The target is an XRE family transcriptional regulator from Opitutae.

Target sequence: MKTQNLIPLDPPGTILLQEFIEPMGLTQKACAAGSGIPYVRFNELIHGKRRISGEYALRLGYFFQMEPQFWINLQADYDLRKASRVQGNLKNKIHPASELIAV

Starting nanobody, numbered sequentially along the chain rather than by an antibody scheme: QVQLVESGGGLVQAGDSLRLSCAASGRDFEKFMMGWFRQAPGKERERVASIAGARGFADYADSVKGRFTISRDNAKRTLYLQMNTLKPEDTAVYYCAAIRPLESMYWGQGTQVTVSS

Modelled complex:
Amino acid sequence: MKTQNLIPLDPPGTILLQEFIEPMGLTQKACAAGSGIPYVRFNELIHGKRRISGEYALRLGYFFQMEPQFWINLQADYDLRKASRVQGNLKNKIHPASELIAV
Amino acid sequence: QVQLVESGGGLVQAGDSLRLSCAASGRDFEKFMMGWFRQAPGKERERVASIAGARGFADYADSVKGRFTISRDNAKRTLYLQMNTLKPEDTAVYYCAAIRPLESMYWGQGTQVTVSS
């Protein structure tokens, strides 16, 4: 339903919590200990107060048996979609380089 | 405890497609992340693809990206691997796995996939 303005913009931490931790019956404390991410930092990831860095992507990847790139891509996709919602109509303000060359 | 049974393997030619299935039984199937692994003769078992979450977040080894698709049907307790554009290098025994961090992994018996050149 692309015409609905209800497509969710989930932060990576929400995905980590709702799609990995909770369905698996794990706790944040157990996941922080298992991944070696300090609990305070892990909680910040969950609540969207901390971006997924390369180091944390490695730790999460090993712990959840996903490629570290998966976690990096979650962050990148979120950043782009968030920017698109906030900065709407940028293509009306920014000319492609090809237009500059043709003029 | 989870029991896994793979099916759908076989002998195919390079460029062909094949679809693997994994039937799961046991408690708490929905609590497990699922994956496909493979082991070629003389090589270590390697991860091919994983899928987690209700939305089906999938992850792939670089060697299979764009060719293989993992999917999951929780209602049927079944995991799938669609393998397109098969190469001789894909020849291996393919194993279904149920994965939950901090617990033992559960494995199926494996299904042979052979891709001739």
């Amino acid at each position: 339903m692309k015409t609905q303005n209800l497509i969710p913009l989930d932060p990576p931490g929400t995905i980590l919590l709702q799609e990995f931790i909770e369905p698996m019956g794990l706790t944040q404390k157990a996941c922080a200990a298992g991944s070696g991410i300090p609990y305070v930092r892990f909680n910040e990831l969950i609540h969207g107060k901390r971006r997924i860095s390369g180091e944390y992507a490695l730790r999460l990847g090993y712990f959840f048996q996903m490629e570290p790139q998966f976690w990096i891509n979650l962050q990148a996709d979120y950043d782009l979609r968030k920017a698109s919602r906030v900065q709407g109509n940028l293509k009306n303000k920014i000319h492609p380089a090809s237009e500059l060359i043709a003029v | 405890q989870v029991q896994l049974v793979e099916s759908g393997g076989g002998l195919v030619q390079a460029g062909d497609s094949l679809r693997l299935s994994c039937a799961a039984s046991g408690r708490d199937f929905e609590k497990f992340m699922m994956g496909w692994f493979r082991q070629a003769p003389g090589k270590e078992r390697e991860r091919v693809a994983s899928i987690a979450g209700a939305r089906g977040f999938a992850d792939y080894a670089d060697s299979v990206k764009g060719r293989f698709t993992i999917s999951r049907d929780n209602a049927k307790r079944t995991l799938y691997l669609q393998m397109n554009t098969l190469k001789p290098e894909d020849t291996a025994v393919y194993y279904c796995a149920a994965i939950r961090p901090l617990e033992s992994m559960y494995w199926g018996q494996g299904t042979q996939v052979t891709v001739s050149s």

Every structure and binding outcome here comes from computation, and none has been measured.

The first variant is D59R, in the binder's CDR2. The original aspartate lies against target residues M66 and E67 and hydrogen bonds to the backbone of E67. The replacement is predicted to diminish binding sharply, so the starting design remains the running best. The model cannot place this variant on the target with confidence, which leaves no new contacts to interpret. An arginine beside a glutamate looks attractive, but the binder's framework residue R47 already forms a salt bridge with E67, and a second long, positive side chain may be hard to accommodate.

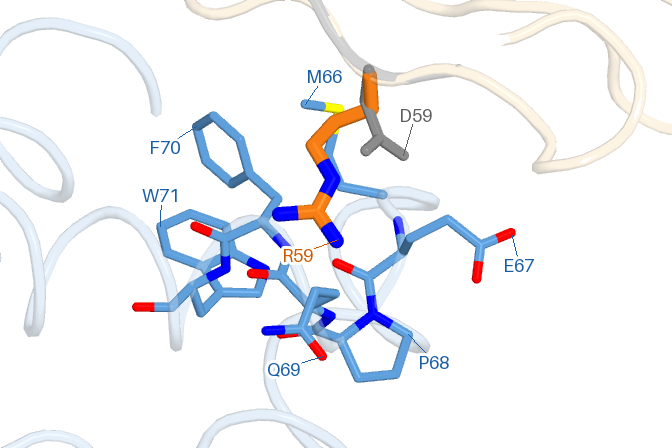
D59R, laid onto the earlier design's pose near target residues M66, E67 and F70, with the old side chain in gray, the new one in orange and the target's residues in blue. Here and below, any dashes link polar atoms that lie close in one sampled model; only those that persist from model to model count as bonds in the text.

D59Y exchanges the same aspartate, with its hold on the target's M66 and E67, for a tyrosine. This variant is more likely to bind, by the model, and becomes the running best. Y59 gives up the backbone hydrogen bond and rests against target E67 and F70. Elsewhere, binder K31 gains contact with target M24, binder R47 hydrogen bonds to the backbone of target Q65, and binder R55 hydrogen bonds to target Q18, while binder M33 loses touch with M24 and Q65. A neutral aromatic ring probably suits a spot between a glutamate and a phenylalanine better than a charged group does.

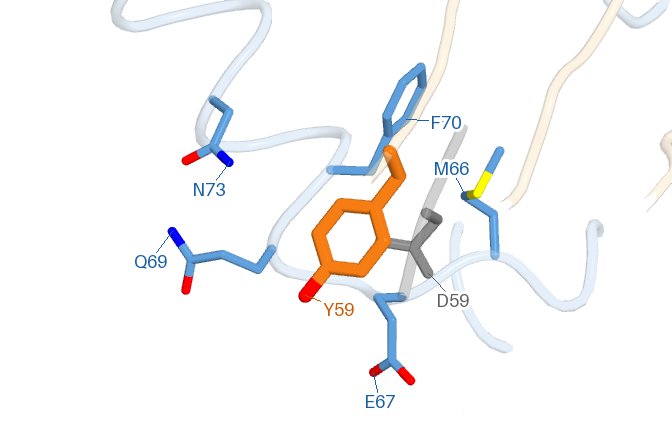
D59Y, with target residues M66, E67, Q69, F70 and N73.

In CDR1, K31Y replaces the lysine that now leans on the target's P23 and M24. The change is computed to be strongly unfavorable and is dropped. No reliable binding arrangement emerges, so the cause is uncertain. One possibility is that a flexible chain can drape over this part of the target helix where a stiff ring cannot.

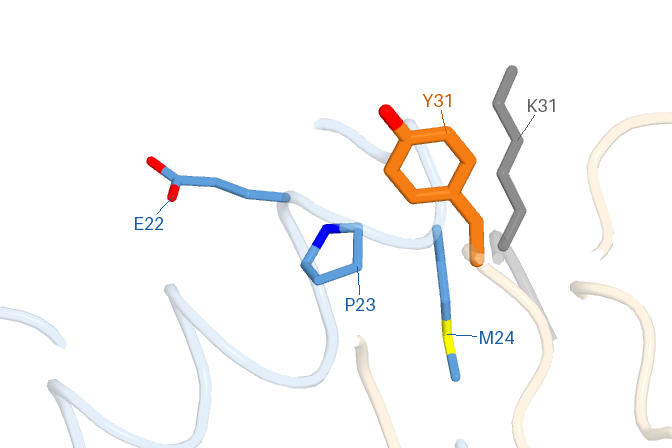
K31Y, laid onto the earlier design's pose beside target residues E22, P23 and M24.

P101V alters a CDR3 proline that nestles among the target's hydrophobic M24, L26, F63 and F64. Valine is expected to reduce affinity greatly, and the proline stays. The model finds no convincing way to dock the variant. Since valine is also small and nonpolar, the likely lesson is that greasiness is not enough: proline's ring may provide both a close fit and a restraint on the loop's shape.

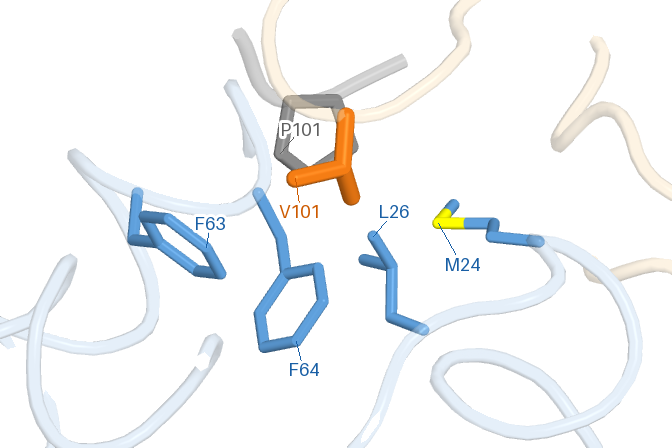
P101V among target residues M24, L26, F63 and F64.

Back in CDR2, A54K lengthens a residue whose link to the target is a backbone hydrogen bond to E19. The replacement is predicted to boost binding and joins D59Y in the running best. K54 keeps that bond, while binder M33 regains target Q65 and binder Y59 picks up target Q69. The lysine forms no salt bridge, so its own contacts do not explain the gain, although a positive charge near the acidic E19 might help from a distance.

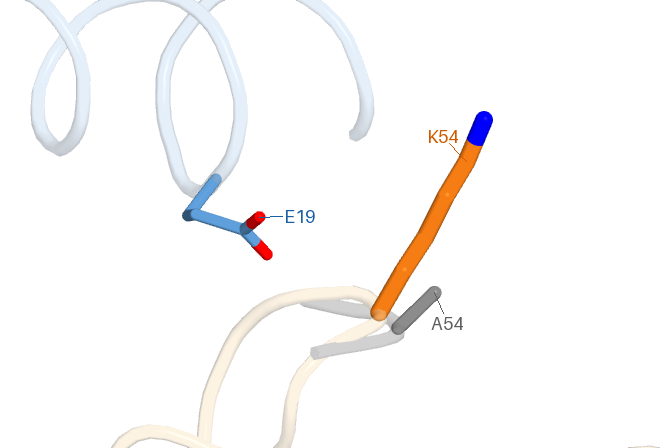
A54K next to target residue E19.

I99F puts an aromatic ring in CDR3, where isoleucine sits against the target's Q65. By the model, this variant is much less likely to bind, and it is set aside. F99 still touches Q65, but the nearby binder residue L102 loses its contact with target F63. The larger side chain may be nudging the loop away from the hydrophobic patch it covers.

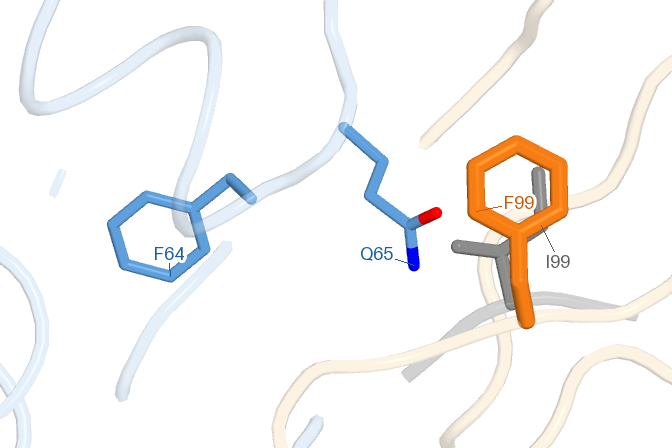
I99F beside target residues F64 and Q65.

G53Y adds a side chain to a CDR2 glycine whose backbone hydrogen bonds to the backbone of target E19. A large loss of affinity is expected, so glycine is retained. The predicted complex is too uncertain to read contacts from. Backbone pairing requires a close approach, and a tyrosine plausibly obstructs it or disfavors a turn that glycine makes easily.

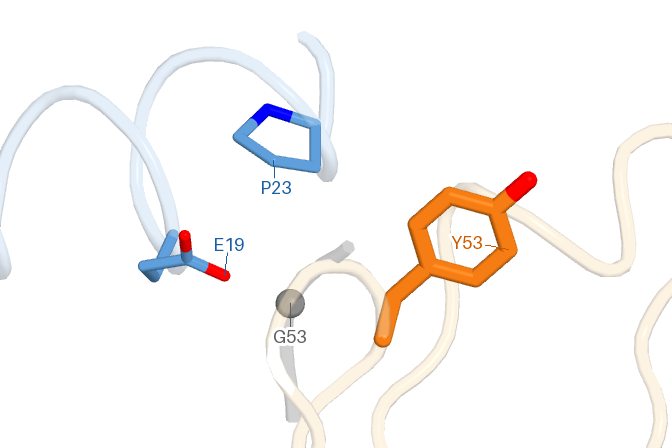
G53Y near target residues E19 and P23.

M105T shortens a CDR3 methionine that only grazes the target's Q65. It is computed to be favorable, and the running best now carries A54K/D59Y/M105T. Threonine brushes Q65 just as lightly, and no contacts change elsewhere. The interface therefore offers no explanation, though a smaller, more polar residue might suit the binder's own structure here.

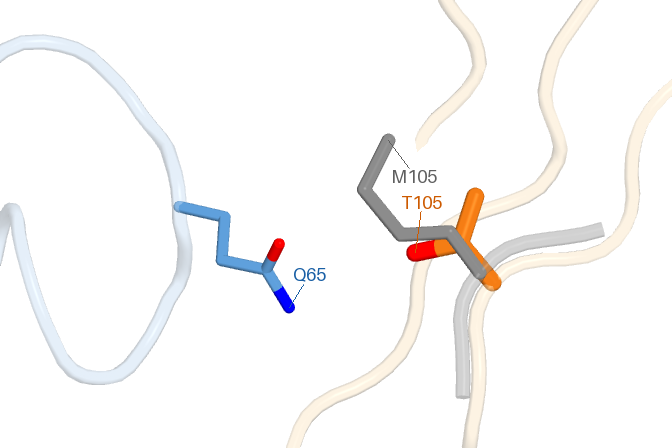
M105T with target residue Q65.

S50T adds a methyl group to a CDR2 serine that touches the target's M66. Predicted binding is essentially unchanged, and the running best keeps its serine. Threonine contacts M66 too, which suggests that there is room for the methyl but little to gain from it.

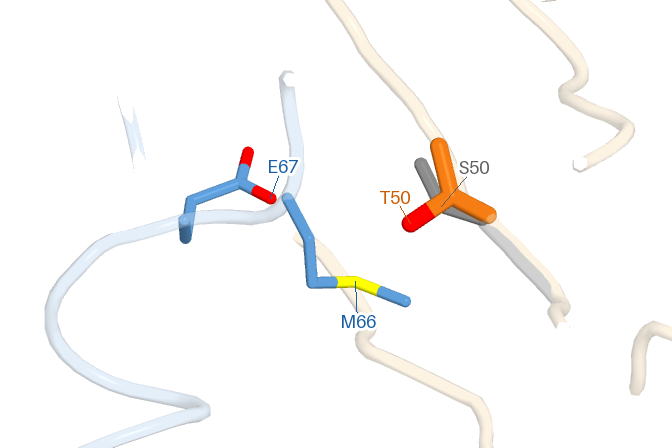
S50T beside target residues M66 and E67.

S50G instead removes the side chain with which that serine meets target M66. This is predicted to diminish binding substantially and is not carried forward. Glycine makes no lasting contact with the target. The binder also loses the salt bridge from R47 to target E67, along with the contacts from M33 to target Q65 and from F57 to target L74. In exchange, M33 reaches target M24 and binder R55 forms a salt bridge with target E19. A side chain at position 50 seems to help seat its neighbors as well as touching M66.

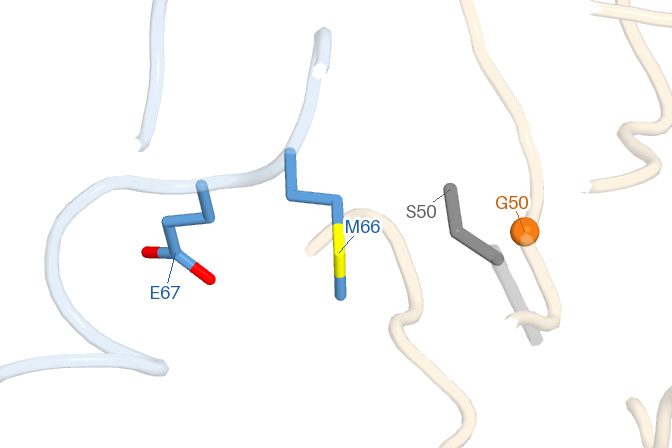
S50G beside target residues M66 and E67.

In CDR1, M33W enlarges a methionine that lies along the target's Q65 and M66. The model rates the variant far less likely to bind, and methionine stays. W33 itself is well connected, touching target F20, M24 and M66 and hydrogen bonding to the backbone of target E19. The binder's R47, A52 and R55 also gain contacts with target M66, E19 and Q18, respectively. However, binder S50 loses M66, A52 loses F20, and binder K54 loses its backbone hydrogen bond to E19. The tryptophan probably wins its contacts by displacing CDR2 from a better fit.

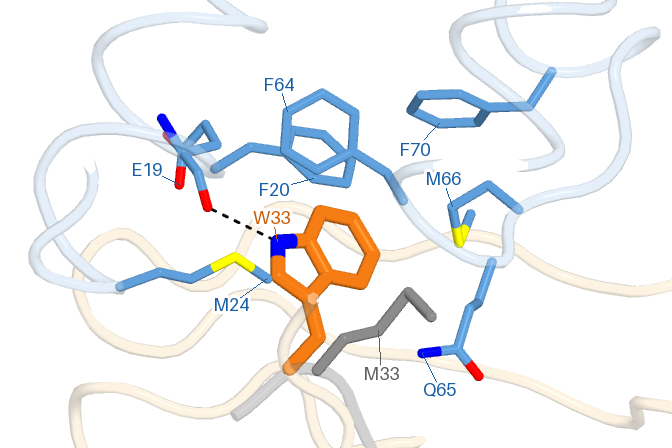
M33W with target residues including E19, F20, M24, Q65 and M66.

Y59D restores the original aspartate in CDR2, removing a tyrosine that now spans the target's E67, Q69 and F70. The reversal is expected to reduce affinity, so Y59 remains. Aspartate touches target M66, E67 and F70 and recovers its hydrogen bond to the E67 backbone, but it also brings a negative charge close to that glutamate. Binder R47 loses its bond to the backbone of target Q65, and binder S50 loses M66. Charge repulsion and the missing ring likely outweigh the restored hydrogen bond.

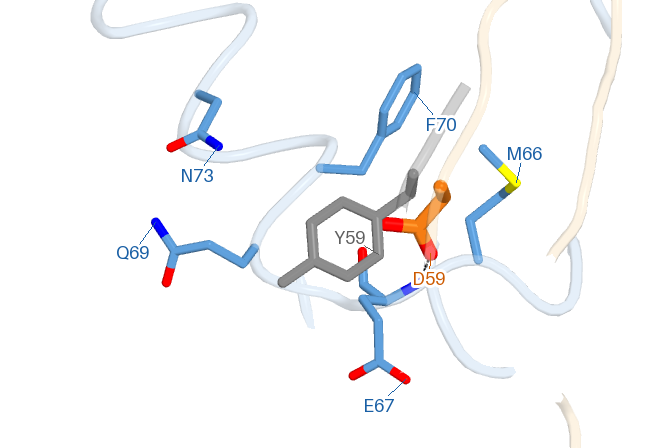
Y59D, with target residues M66, E67, Q69, F70 and N73.

K31R swaps one positive residue for another in CDR1, where the lysine of the running best only skims the target's P23 and M24. The replacement is computed to be roughly neutral, and lysine is kept. Arginine makes similarly faint contact with those residues and with target G25. Either flexible, charged side chain appears acceptable here.

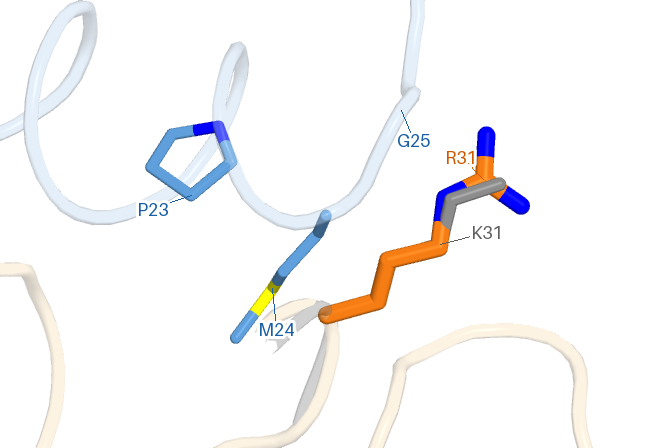
K31R near target residues P23, M24 and G25.

K31W trades that lysine, and its light touch on target P23 and M24, for tryptophan. Predicted binding falls steeply, leaving the running best as it is. As with tyrosine, the model cannot settle on a trustworthy complex. Such slight contacts do not account for so large an effect, but the pattern suggests that position 31 needs flexibility, positive charge or both.

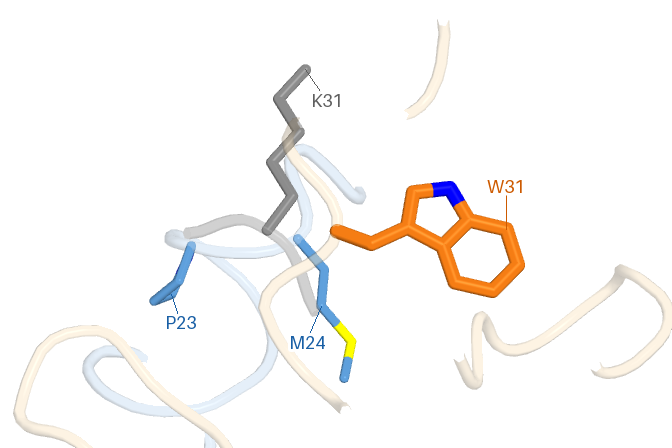
K31W near target residues P23 and M24.

S50F places a phenyl ring where the CDR2 serine meets the target's M66. This variant is less likely to bind, by the model, and is not adopted. F50 reaches both M66 and F70 on the target, and binder R55 gains a salt bridge with target E19, but binder M33 loses target Q65. Taken with the threonine and glycine results, this points to a space best filled by a small side chain.

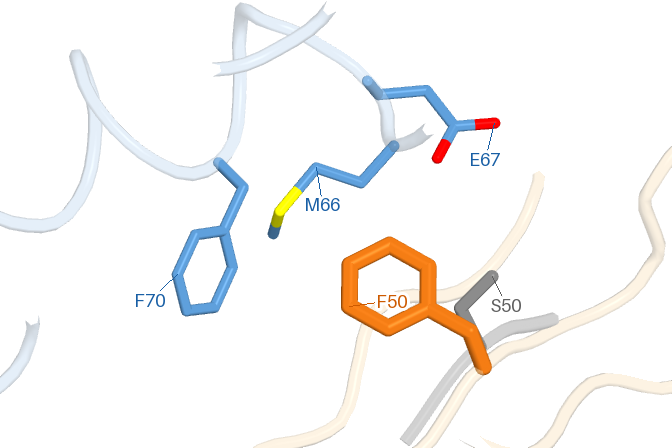
S50F with target residues M66, E67 and F70.

I99L moves the branch point of the CDR3 side chain that rests on target Q65. Affinity is expected to stay about level, and the running best retains isoleucine. Leucine keeps the Q65 contact and, unlike phenylalanine, leaves binder L102 on target F63. A moderate size seems to matter more here than the exact branching.

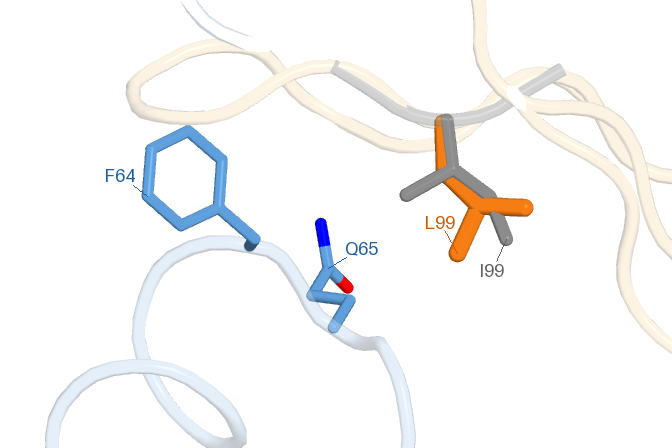
I99L beside target residues F64 and Q65.

S104P introduces a proline at a CDR3 serine that has no consistent contact with the target. The model predicts little difference in binding, so the serine stays. Proline does not engage the target either, and the loop can apparently absorb its rigidity at this position.

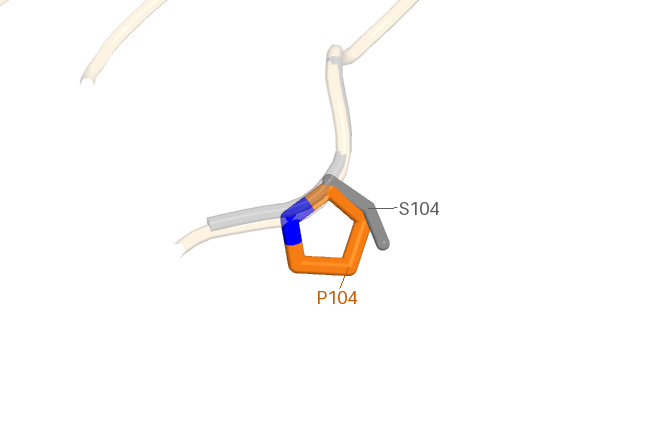
S104P, with no target residue close enough to be drawn.

The best design overall is A54K/D59Y/M105T. It is predicted to be far more likely to bind than the starting nanobody, and its interface is modelled with confidence.

Final sequence: QVQLVESGGGLVQAGDSLRLSCAASGRDFEKFMMGWFRQAPGKERERVASIAGKRGFAYYADSVKGRFTISRDNAKRTLYLQMNTLKPEDTAVYYCAAIRPLESTYWGQGTQVTVSS

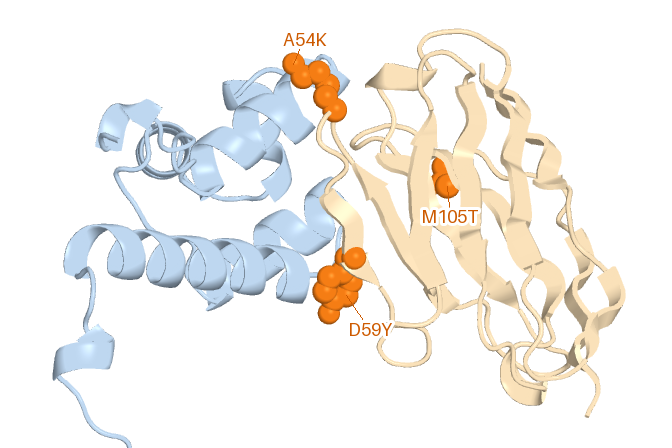
The whole final complex, with the target in pale blue, the binder in pale orange and the side chains of A54K/D59Y/M105T as orange spheres.

For this target, the predictions favor a binder that covers its hydrophobic helical surfaces with closely fitting side chains. In CDR3, that means proline at 101 against the target's M24, L26, F63 and F64, flanked by binder R100 on M24 and binder L102 on F63, with isoleucine or leucine at 99 against target Q65. In CDR2, it means tyrosine at 59 across target E67, Q69 and F70, and a small serine or threonine at 50 against target M66. Binder F57 covers target I15, E19, F70 and L74, and binder A52 meets target F20, although no alternatives to F57, A52, R100 or L102 are tested.

Polar contacts complete the modelled interface. The binder's backbone around positions 53 to 55 bonds to target E19, with glycine favored at 53 and lysine at 54, while the unvaried R47 and R55 form salt bridges with target E67 and D10, respectively. The predictions also prefer methionine at binder position 33, lysine or arginine at 31, and threonine at 105. They argue against arginine or aspartate at 59, glycine at 50, valine at 101, and the bulky aromatics tried at 31, 33, 50, 53 and 99, even where a larger ring makes new contacts of its own.